Designing a nanobody against Lactococcus YaaA

The starting design is a 120-residue nanobody that sits with all three of its binding loops, CDR1, CDR2 and CDR3, against the S4 domain-containing protein YaaA from Lactococcus.

Target sequence: MQNYILFEEYITLGKLLKELGLIATGGQAKAFLAAHEGDVFYNHTPETRRGKKCWEGDLLEIPSLDVAVTFCLASKEEMAEHVAQKEEKMRVAALVKKMNEENKASKPAKKVAPRFPGRR

Starting nanobody: QVQLQESGGGLVQAGGSLRLSCAASGRLSFVFKLAWFRQTPGKEREFVAAIGIFGGNTLYADSVKGRLTISRGNAKNTVSLQMNVLKPDDTAVYYCAAIGQGVGNPNYYWGQGTQVTVSS

The two are predicted to dock like this:
């Protein structure tokens, strides 16, 4: 059982599938849910809607993929860390956008690149 | 939090093999991926391989495809890196990582690292 931390009141099922790494883009959510029809359960009830809101204390299950996720509201401490990281992420995103406009000639395949918030 | 313990590093001749292992403990309900990274002196830590906890999906850096294999161990909280046809360029400290939620900027939890030295 995994615990997903909610920084807002809910997360939509489509966004969650992306967060869990089950789809690469939000646009893939409808195809994913159709392909897994009968294997996706929200609070033990079949679910097929990518717009389904997932709330604190609820349970999402996809048994064939060993998915079992419950949702937890962020603590005050977790929320403070999230806001601080979001502000830094927005500054970095603006810088990357400017750099990408200057470097339009190449689009290398994206890889998982670590960010080191702690130890080096 | 999450504690990670690597094992299996050492000295090996070029062309040889090693198997690294990592055991994770602690707040594992917030972990969505397990991974290996490596670092050589004077360089940034680089991604090697990752495995998701849902469905066992794997991702590899291009530099290691076909030679290094990430897998889950017998216990759900363990991950291994099988390293074949080792080259001197594979010499590094190898770090196990647990990766939390968040696309693009997840929280990382690091082990202490294990030295791999490949002699020519």

Residues are numbered sequentially along each chain, without an antibody numbering scheme. All structures and binding effects here are computed, and none has been tested by experiment.

In CDR1, binder Leu28, Ser29 and Val31 make backbone hydrogen bonds to the target's first strand, at Gln2 and Asn3. Binder Phe30 and Phe32 lie against that strand, and Phe32 also reaches target Leu20. In CDR2, Ile53 and Phe54 meet target Gln2, with Phe54 extending to Leu20, Asp66 and Val67. CDR3 contacts target Tyr4, Ile5, Glu19 and Lys89. Each design below makes substitutions in the best design so far.

1. Q: What happens when binder Ser29, in CDR1, changes to Val? A: Predicted affinity decreases sharply, and the starting design stays. Ser29 hydrogen-bonds to target Gln2 and pairs backbone to backbone with Asn3, while the Val design has no reliable pose. A branched side chain may fit poorly where the two backbones run so close.

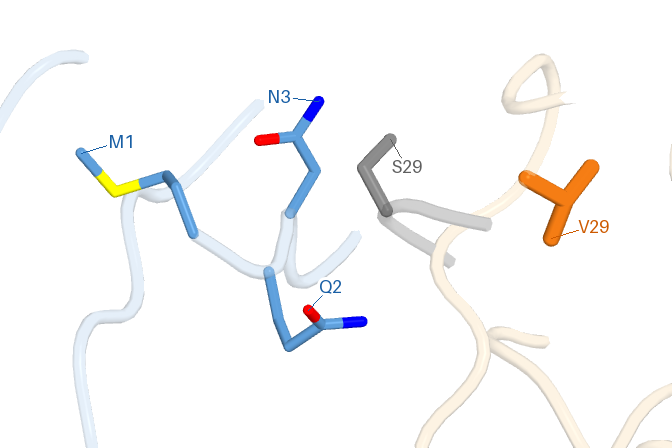
Ser29 to Val near target Met1, Gln2 and Asn3, with the old side chain gray, the new one orange and target residues blue. Here and below, any dashes link polar atoms that lie close in one sampled model; the text follows the consensus of the predictions, so the two can differ.

2. Q: How do Gln101 to Phe and Gly102 to Ser, both in CDR3, fare? A: The pair is expected to hurt greatly and is dropped. Gln101 rests on target Tyr4 and Ile5 and hydrogen-bonds to the Ile5 backbone, while the Gly102 backbone bonds to target Glu19. The new design cannot be placed with confidence. Losing the glutamine amide is a plausible cause, but either substitution could be responsible.

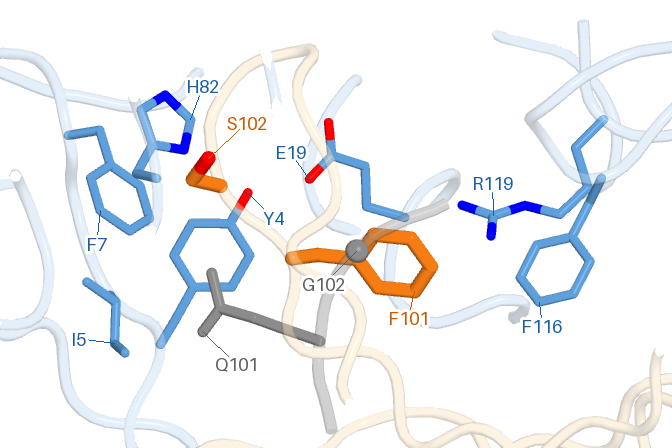
Gln101 to Phe and Gly102 to Ser, with target residues including Tyr4, Ile5 and Glu19.

3. Q: What does Gly104 to Asn do in CDR3? A: It gives a better predicted binder, which becomes the best design so far. Gly104 has no consistent contact, and Asn104 only grazes target Ala93. The nanobody shifts, however: binder Tyr109 gains a hydrogen bond to target Glu81, and binder Ser29 loses its packing against Asn3. The benefit may come from this repositioning, since the new side chain's own contact explains little.

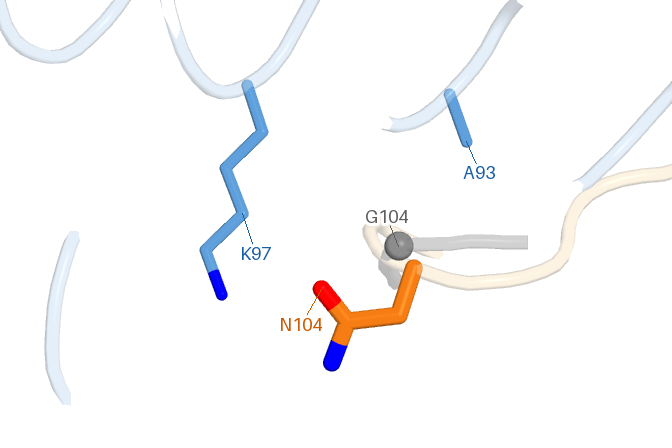
Gly104 to Asn, with target Ala93 and Lys97.

4. Q: What follows from Phe30 to Tyr, Asn57 to Ile and Gly102 to Asn, one in each loop? A: Predicted affinity increases, and all three are carried forward. Tyr30 keeps an aromatic ring against target Asn3 and Ile5. Asn57 only brushes the target's tail, whereas Ile57, in a shifted pose, lies against Gly21, Ile23 and Ala24 and bonds backbone to backbone with Gly21. Position 102 gives up its backbone bond to target Glu19, binder Arg27 loses a salt bridge to Glu78, and binder Ser29 loses hydrogen bonds to Gln2 and Asn3. The new nonpolar contact may outweigh these losses, though this design alone cannot assign credit.

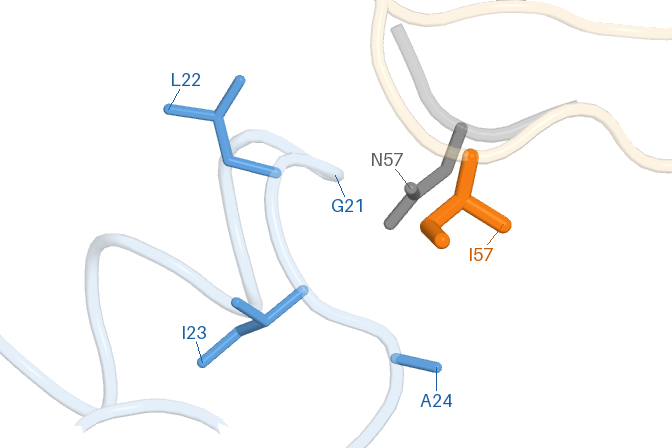
Asn57 to Ile, with target Gly21, Leu22, Ile23 and Ala24.

5. Q: What is the effect of Phe54 to His in CDR2? A: The design underperforms badly in silico, so Phe54 stays. Its ring sits among target Gln2, Leu20, Asp66, Val67 and Val69, and with His no dependable pose emerges. The smaller, more polar ring probably suits the leucine and valines of this patch poorly.

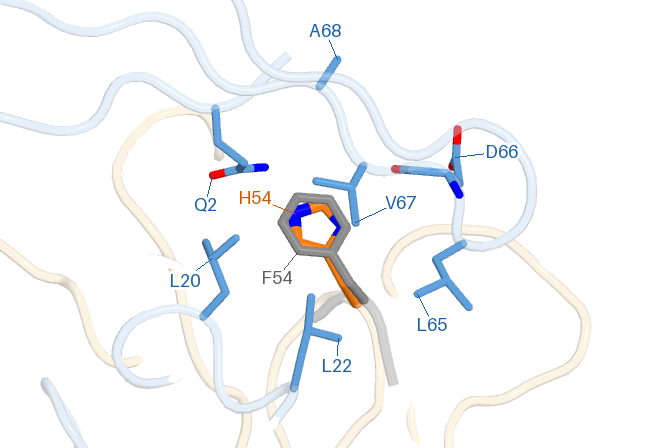
Phe54 to His, with target residues including Gln2, Leu20, Asp66 and Val67.

6. Q: How do Leu59 to Tyr in CDR2 and Ile99 to Val in CDR3 affect the design? A: It is superior by the score and becomes the best design so far. Both old side chains touch Phe116 in the target's tail. After a shift in pose, Tyr59 just reaches target Gly21 and Val99 has no lasting contact. These contacts do not explain the gain.

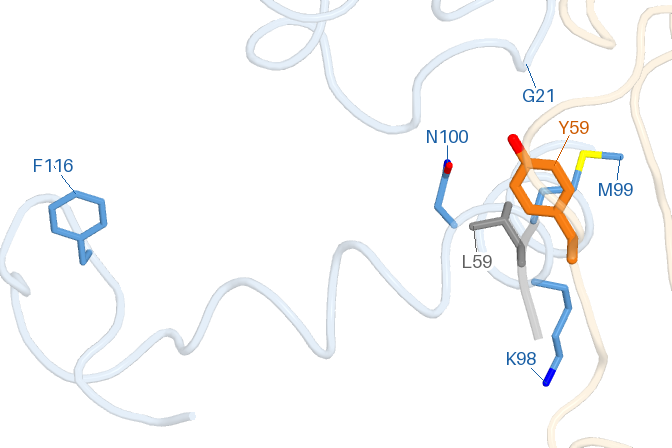
Leu59 to Tyr, with target residues including Gly21, Met99 and Phe116.

7. Q: What happens with Gly55 to Leu in CDR2? A: This is a far poorer predicted binder, and Gly55 is kept. Glycine skims target Leu20, Gly21 and Leu22, while leucine presses against Leu22 and Leu65. The pose moves, and binder Ile53 gains contact with Gln2, but Phe54 loses target Val69, and Ile57 loses both Ala24 and its backbone bond to Gly21. The added bulk seems to make its contacts at the expense of more valuable ones nearby.

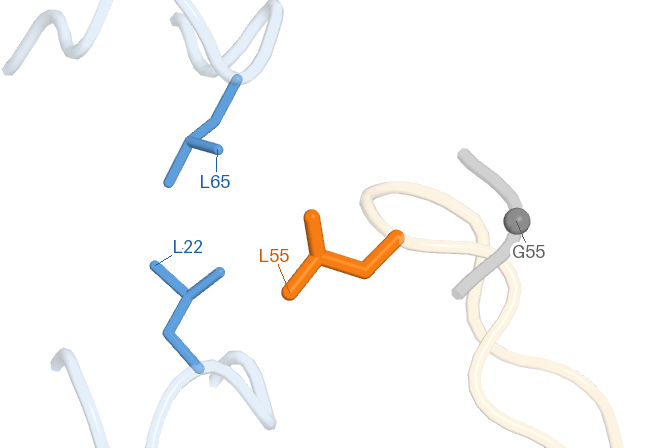
Gly55 to Leu, with target Leu22 and Leu65.

8. Q: What comes of Phe54 to Met in CDR2, with Gln101 to Leu and Val103 to Tyr in CDR3? A: Predicted affinity decreases steeply, and none is kept. Val103 has no regular target contact by this stage, but the other substitutions remove the ring beside target Leu20 and the amide that bonds to Ile5. Either loss could matter, and there is no trustworthy pose to tell them apart.

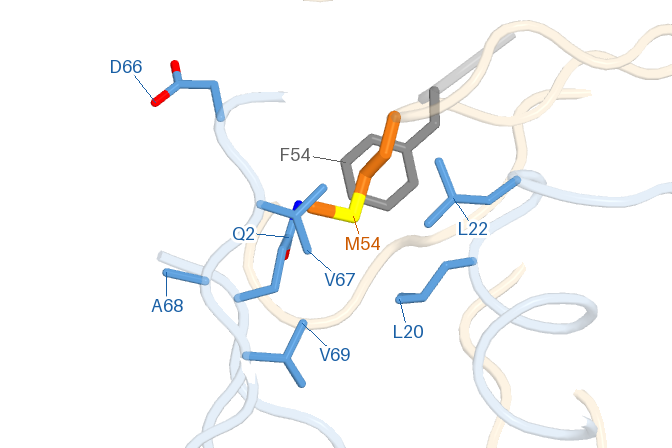
Phe54 to Met, with target residues including Gln2, Leu20, Val67 and Val69.

9. Q: How does the design fare with Ile57 to Asn and Gln101 to Ala? A: It is far inferior by the score and is set aside. The substitutions remove a nonpolar side chain from target Gly21, Ile23 and Ala24 and cut short the one lying on Tyr4 and Ile5. No convincing pose results, perhaps because CDR2 and CDR3 lose support together.

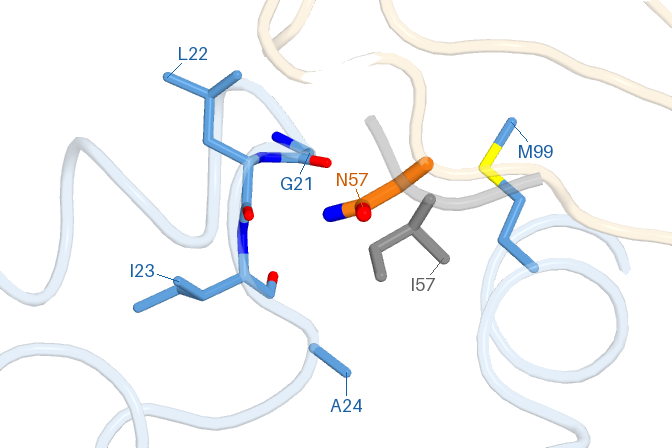
Ile57 to Asn, with target Gly21 through Ala24 and Met99.

10. Q: What does Ile57 to Asn do alone? A: It is expected to hurt, so Ile57 stays. In a shifted pose, Asn57 keeps the backbone bond to target Gly21 and the contact with Gly21 and Ala24, but trades packing against Ile23 for a hydrogen bond to its backbone. That bond may not repay the cost of taking an amide out of water. The drop is milder than in design 9, suggesting that Gln101 to Ala adds harm there.

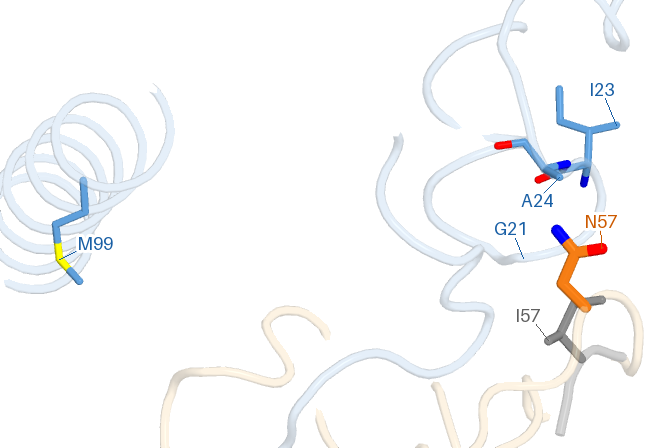
Ile57 to Asn, with target Gly21, Ile23, Ala24 and Met99.

11. Q: What about Ile57 to Leu with Gln101 to Asn? A: Predicted affinity is about the same, and the best design so far stands. Leu57 reproduces the contacts with target Gly21, Ile23 and Ala24, while Asn101 still touches Tyr4 and Ile5 and bonds to the Ile5 backbone. As the pose shifts, binder Ser29 and Ile53 gain contacts with target Gln2, and binder Lys33 bonds to the Glu19 backbone. Both substitutions preserve side-chain chemistry, which probably explains why the pair is tolerated.

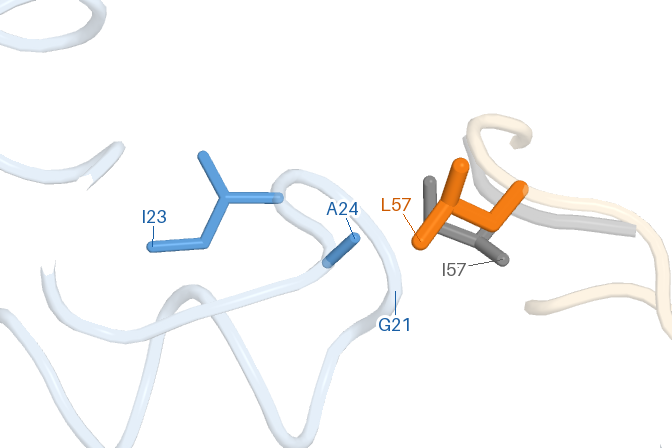
Ile57 to Leu, with target Gly21, Ile23 and Ala24.

12. Q: How does Ile57 to Tyr compare? A: It performs about equally in silico and is not carried forward. Tyr57 keeps the backbone bond to target Gly21 and rests on Ala24, but no longer packs against Gly21 or Ile23. Contact with Ile23 therefore looks dispensable. What Ile, Leu and Tyr share, and Asn lacks, is a sizeable nonpolar surface.

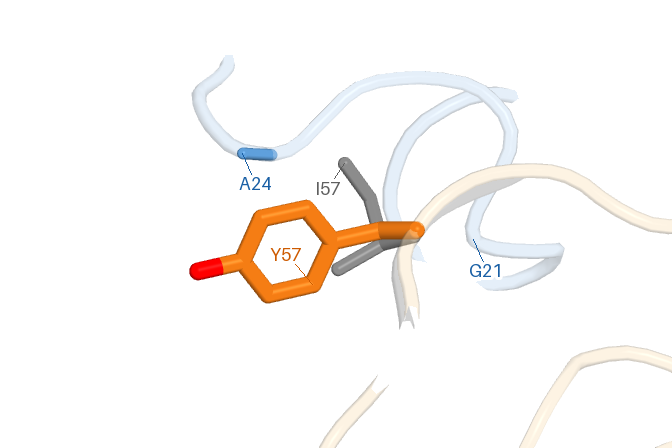
Ile57 to Tyr, with target Gly21 and Ala24.

13. Q: What is the result of Phe54 to Leu? A: The design is a much poorer predicted binder, and Phe54 remains. Leu54 still meets target Gln2, Leu20 and Val67 but misses Asp66 and Val69. The shifted pose adds a backbone bond between binder Gly56 and target Gly21 without making up the loss. Taken with the His result, this suggests that the patch needs both the reach and the nonpolar character of phenylalanine.

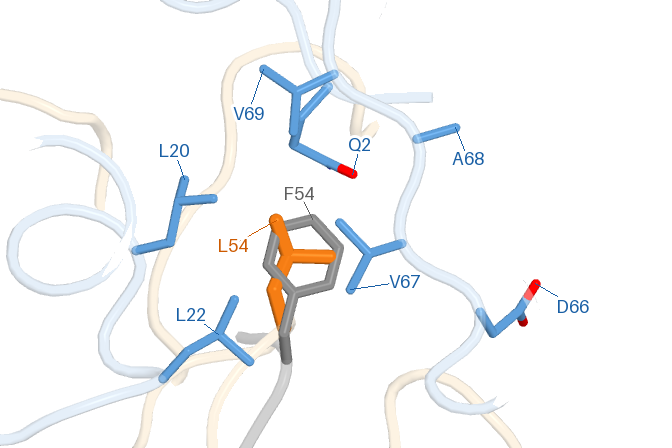
Phe54 to Leu, with target residues including Gln2, Leu20, Asp66, Val67 and Val69.

14. Q: What do Val99 to Ile, Gln101 to Glu and Asn107 to Glu do in CDR3? A: Together they are expected to hurt severely, and all are dropped. Position 99 has no consistent contact either way. Glu101 stays against target Tyr4 and Ile5 but loses the hydrogen bond, and Glu107 brings a previously uninvolved position close to the like charge of target Glu81. In the altered pose, binder Lys33 and Ile53 gain contacts, while Tyr30 loses a hydrogen bond to target Asn3. Repulsion and lost bonds may both contribute.

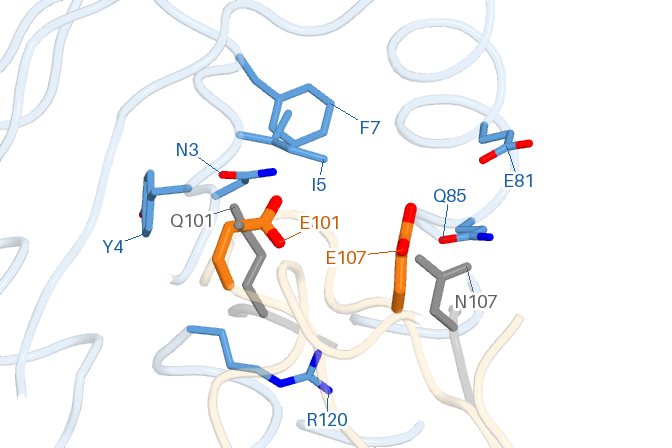
Gln101 to Glu and Asn107 to Glu, with target residues including Tyr4, Ile5 and Glu81.

15. Q: What follows from Gly55 to Asn in CDR2 and Asn104 to Arg in CDR3? A: The design underperforms by a wide margin in silico and is not kept. Gly55 lightly touches target Leu20 through Leu22, Asn104 no longer has a stable contact, and the new design has no reliable placement. Crowding at position 55 would agree with design 7, though Arg104 may also play a part.

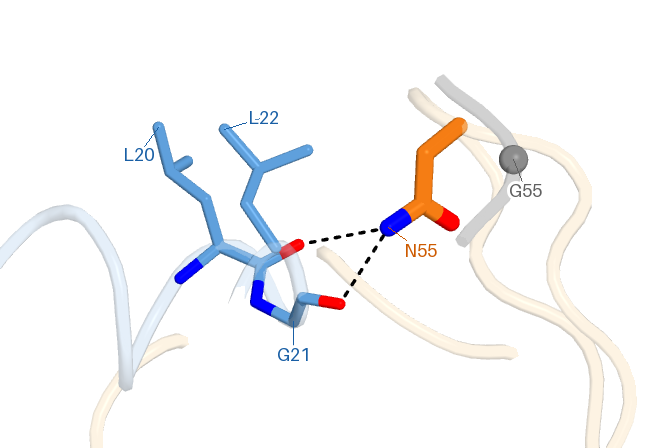
Gly55 to Asn, with target Leu20, Gly21 and Leu22.

16. Q: What happens with Asn102 to Asp in CDR3? A: Predicted affinity is essentially unchanged, and Asn102 stays. Neither residue keeps contact with the target, which probably explains why the added charge matters little. Binder Tyr59 gains contact with target Phe116, with no evident benefit.

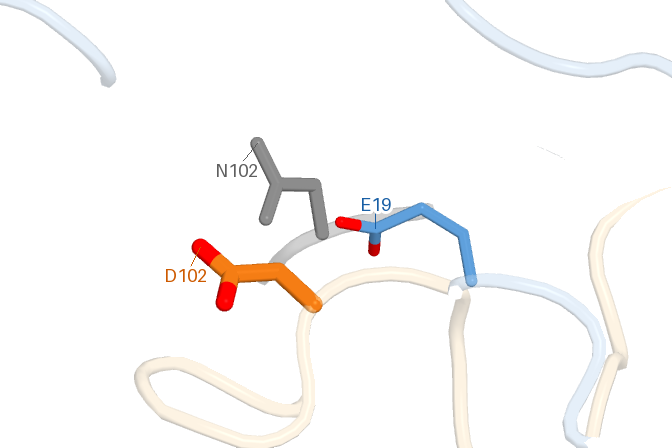
Asn102 to Asp, with target Glu19.

The best design overall is design 6, a far better predicted binder than the start, with a confidently modeled interface. It carries Phe30 to Tyr, Asn57 to Ile, Leu59 to Tyr, Ile99 to Val, Gly102 to Asn and Gly104 to Asn.

Final nanobody: QVQLQESGGGLVQAGGSLRLSCAASGRLSYVFKLAWFRQTPGKEREFVAAIGIFGGITYYADSVKGRLTISRGNAKNTVSLQMNVLKPDDTAVYYCAAVGQNVNNPNYYWGQGTQVTVSS

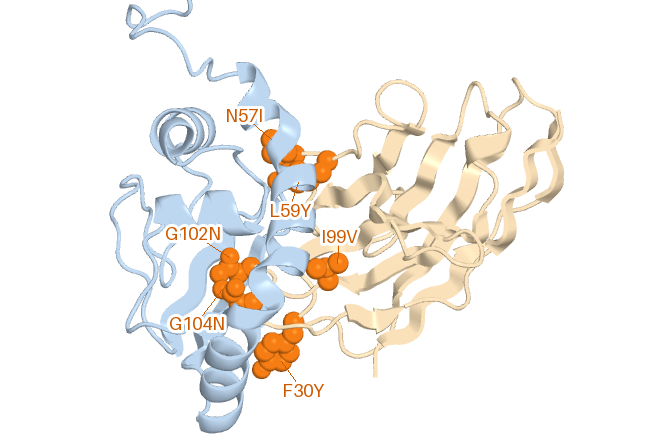
The whole final complex, with the target pale blue, the binder pale orange and side chains that differ from the start as orange spheres.

The predictions favor a binder that holds the target from Gln2 to Ile5, from Leu20 to Ala24, and around Val67. Along the first strand, they favor backbone hydrogen bonds from binder Leu28, Ser29 and Val31, with a small serine at 29, while the aromatic Tyr30 and Phe32 supply packing. In CDR2, they favor phenylalanine at 54, glycine at 55 and a substantial, largely nonpolar side chain at 57, such as Ile, Leu or Tyr. At binder position 101, they appear to favor an amide that bonds to the target Ile5 backbone, although that position never changes alone.

The predictions argue against Val at 29, smaller or more polar replacements for Phe54, bulk at 55 and Asn at 57. Less certainly, they also argue against losing the amide at 101 or placing negative charge near target Glu81. Above all, they favor keeping the main contacts seated, since a new contact can come with a large predicted loss when its neighbors are displaced.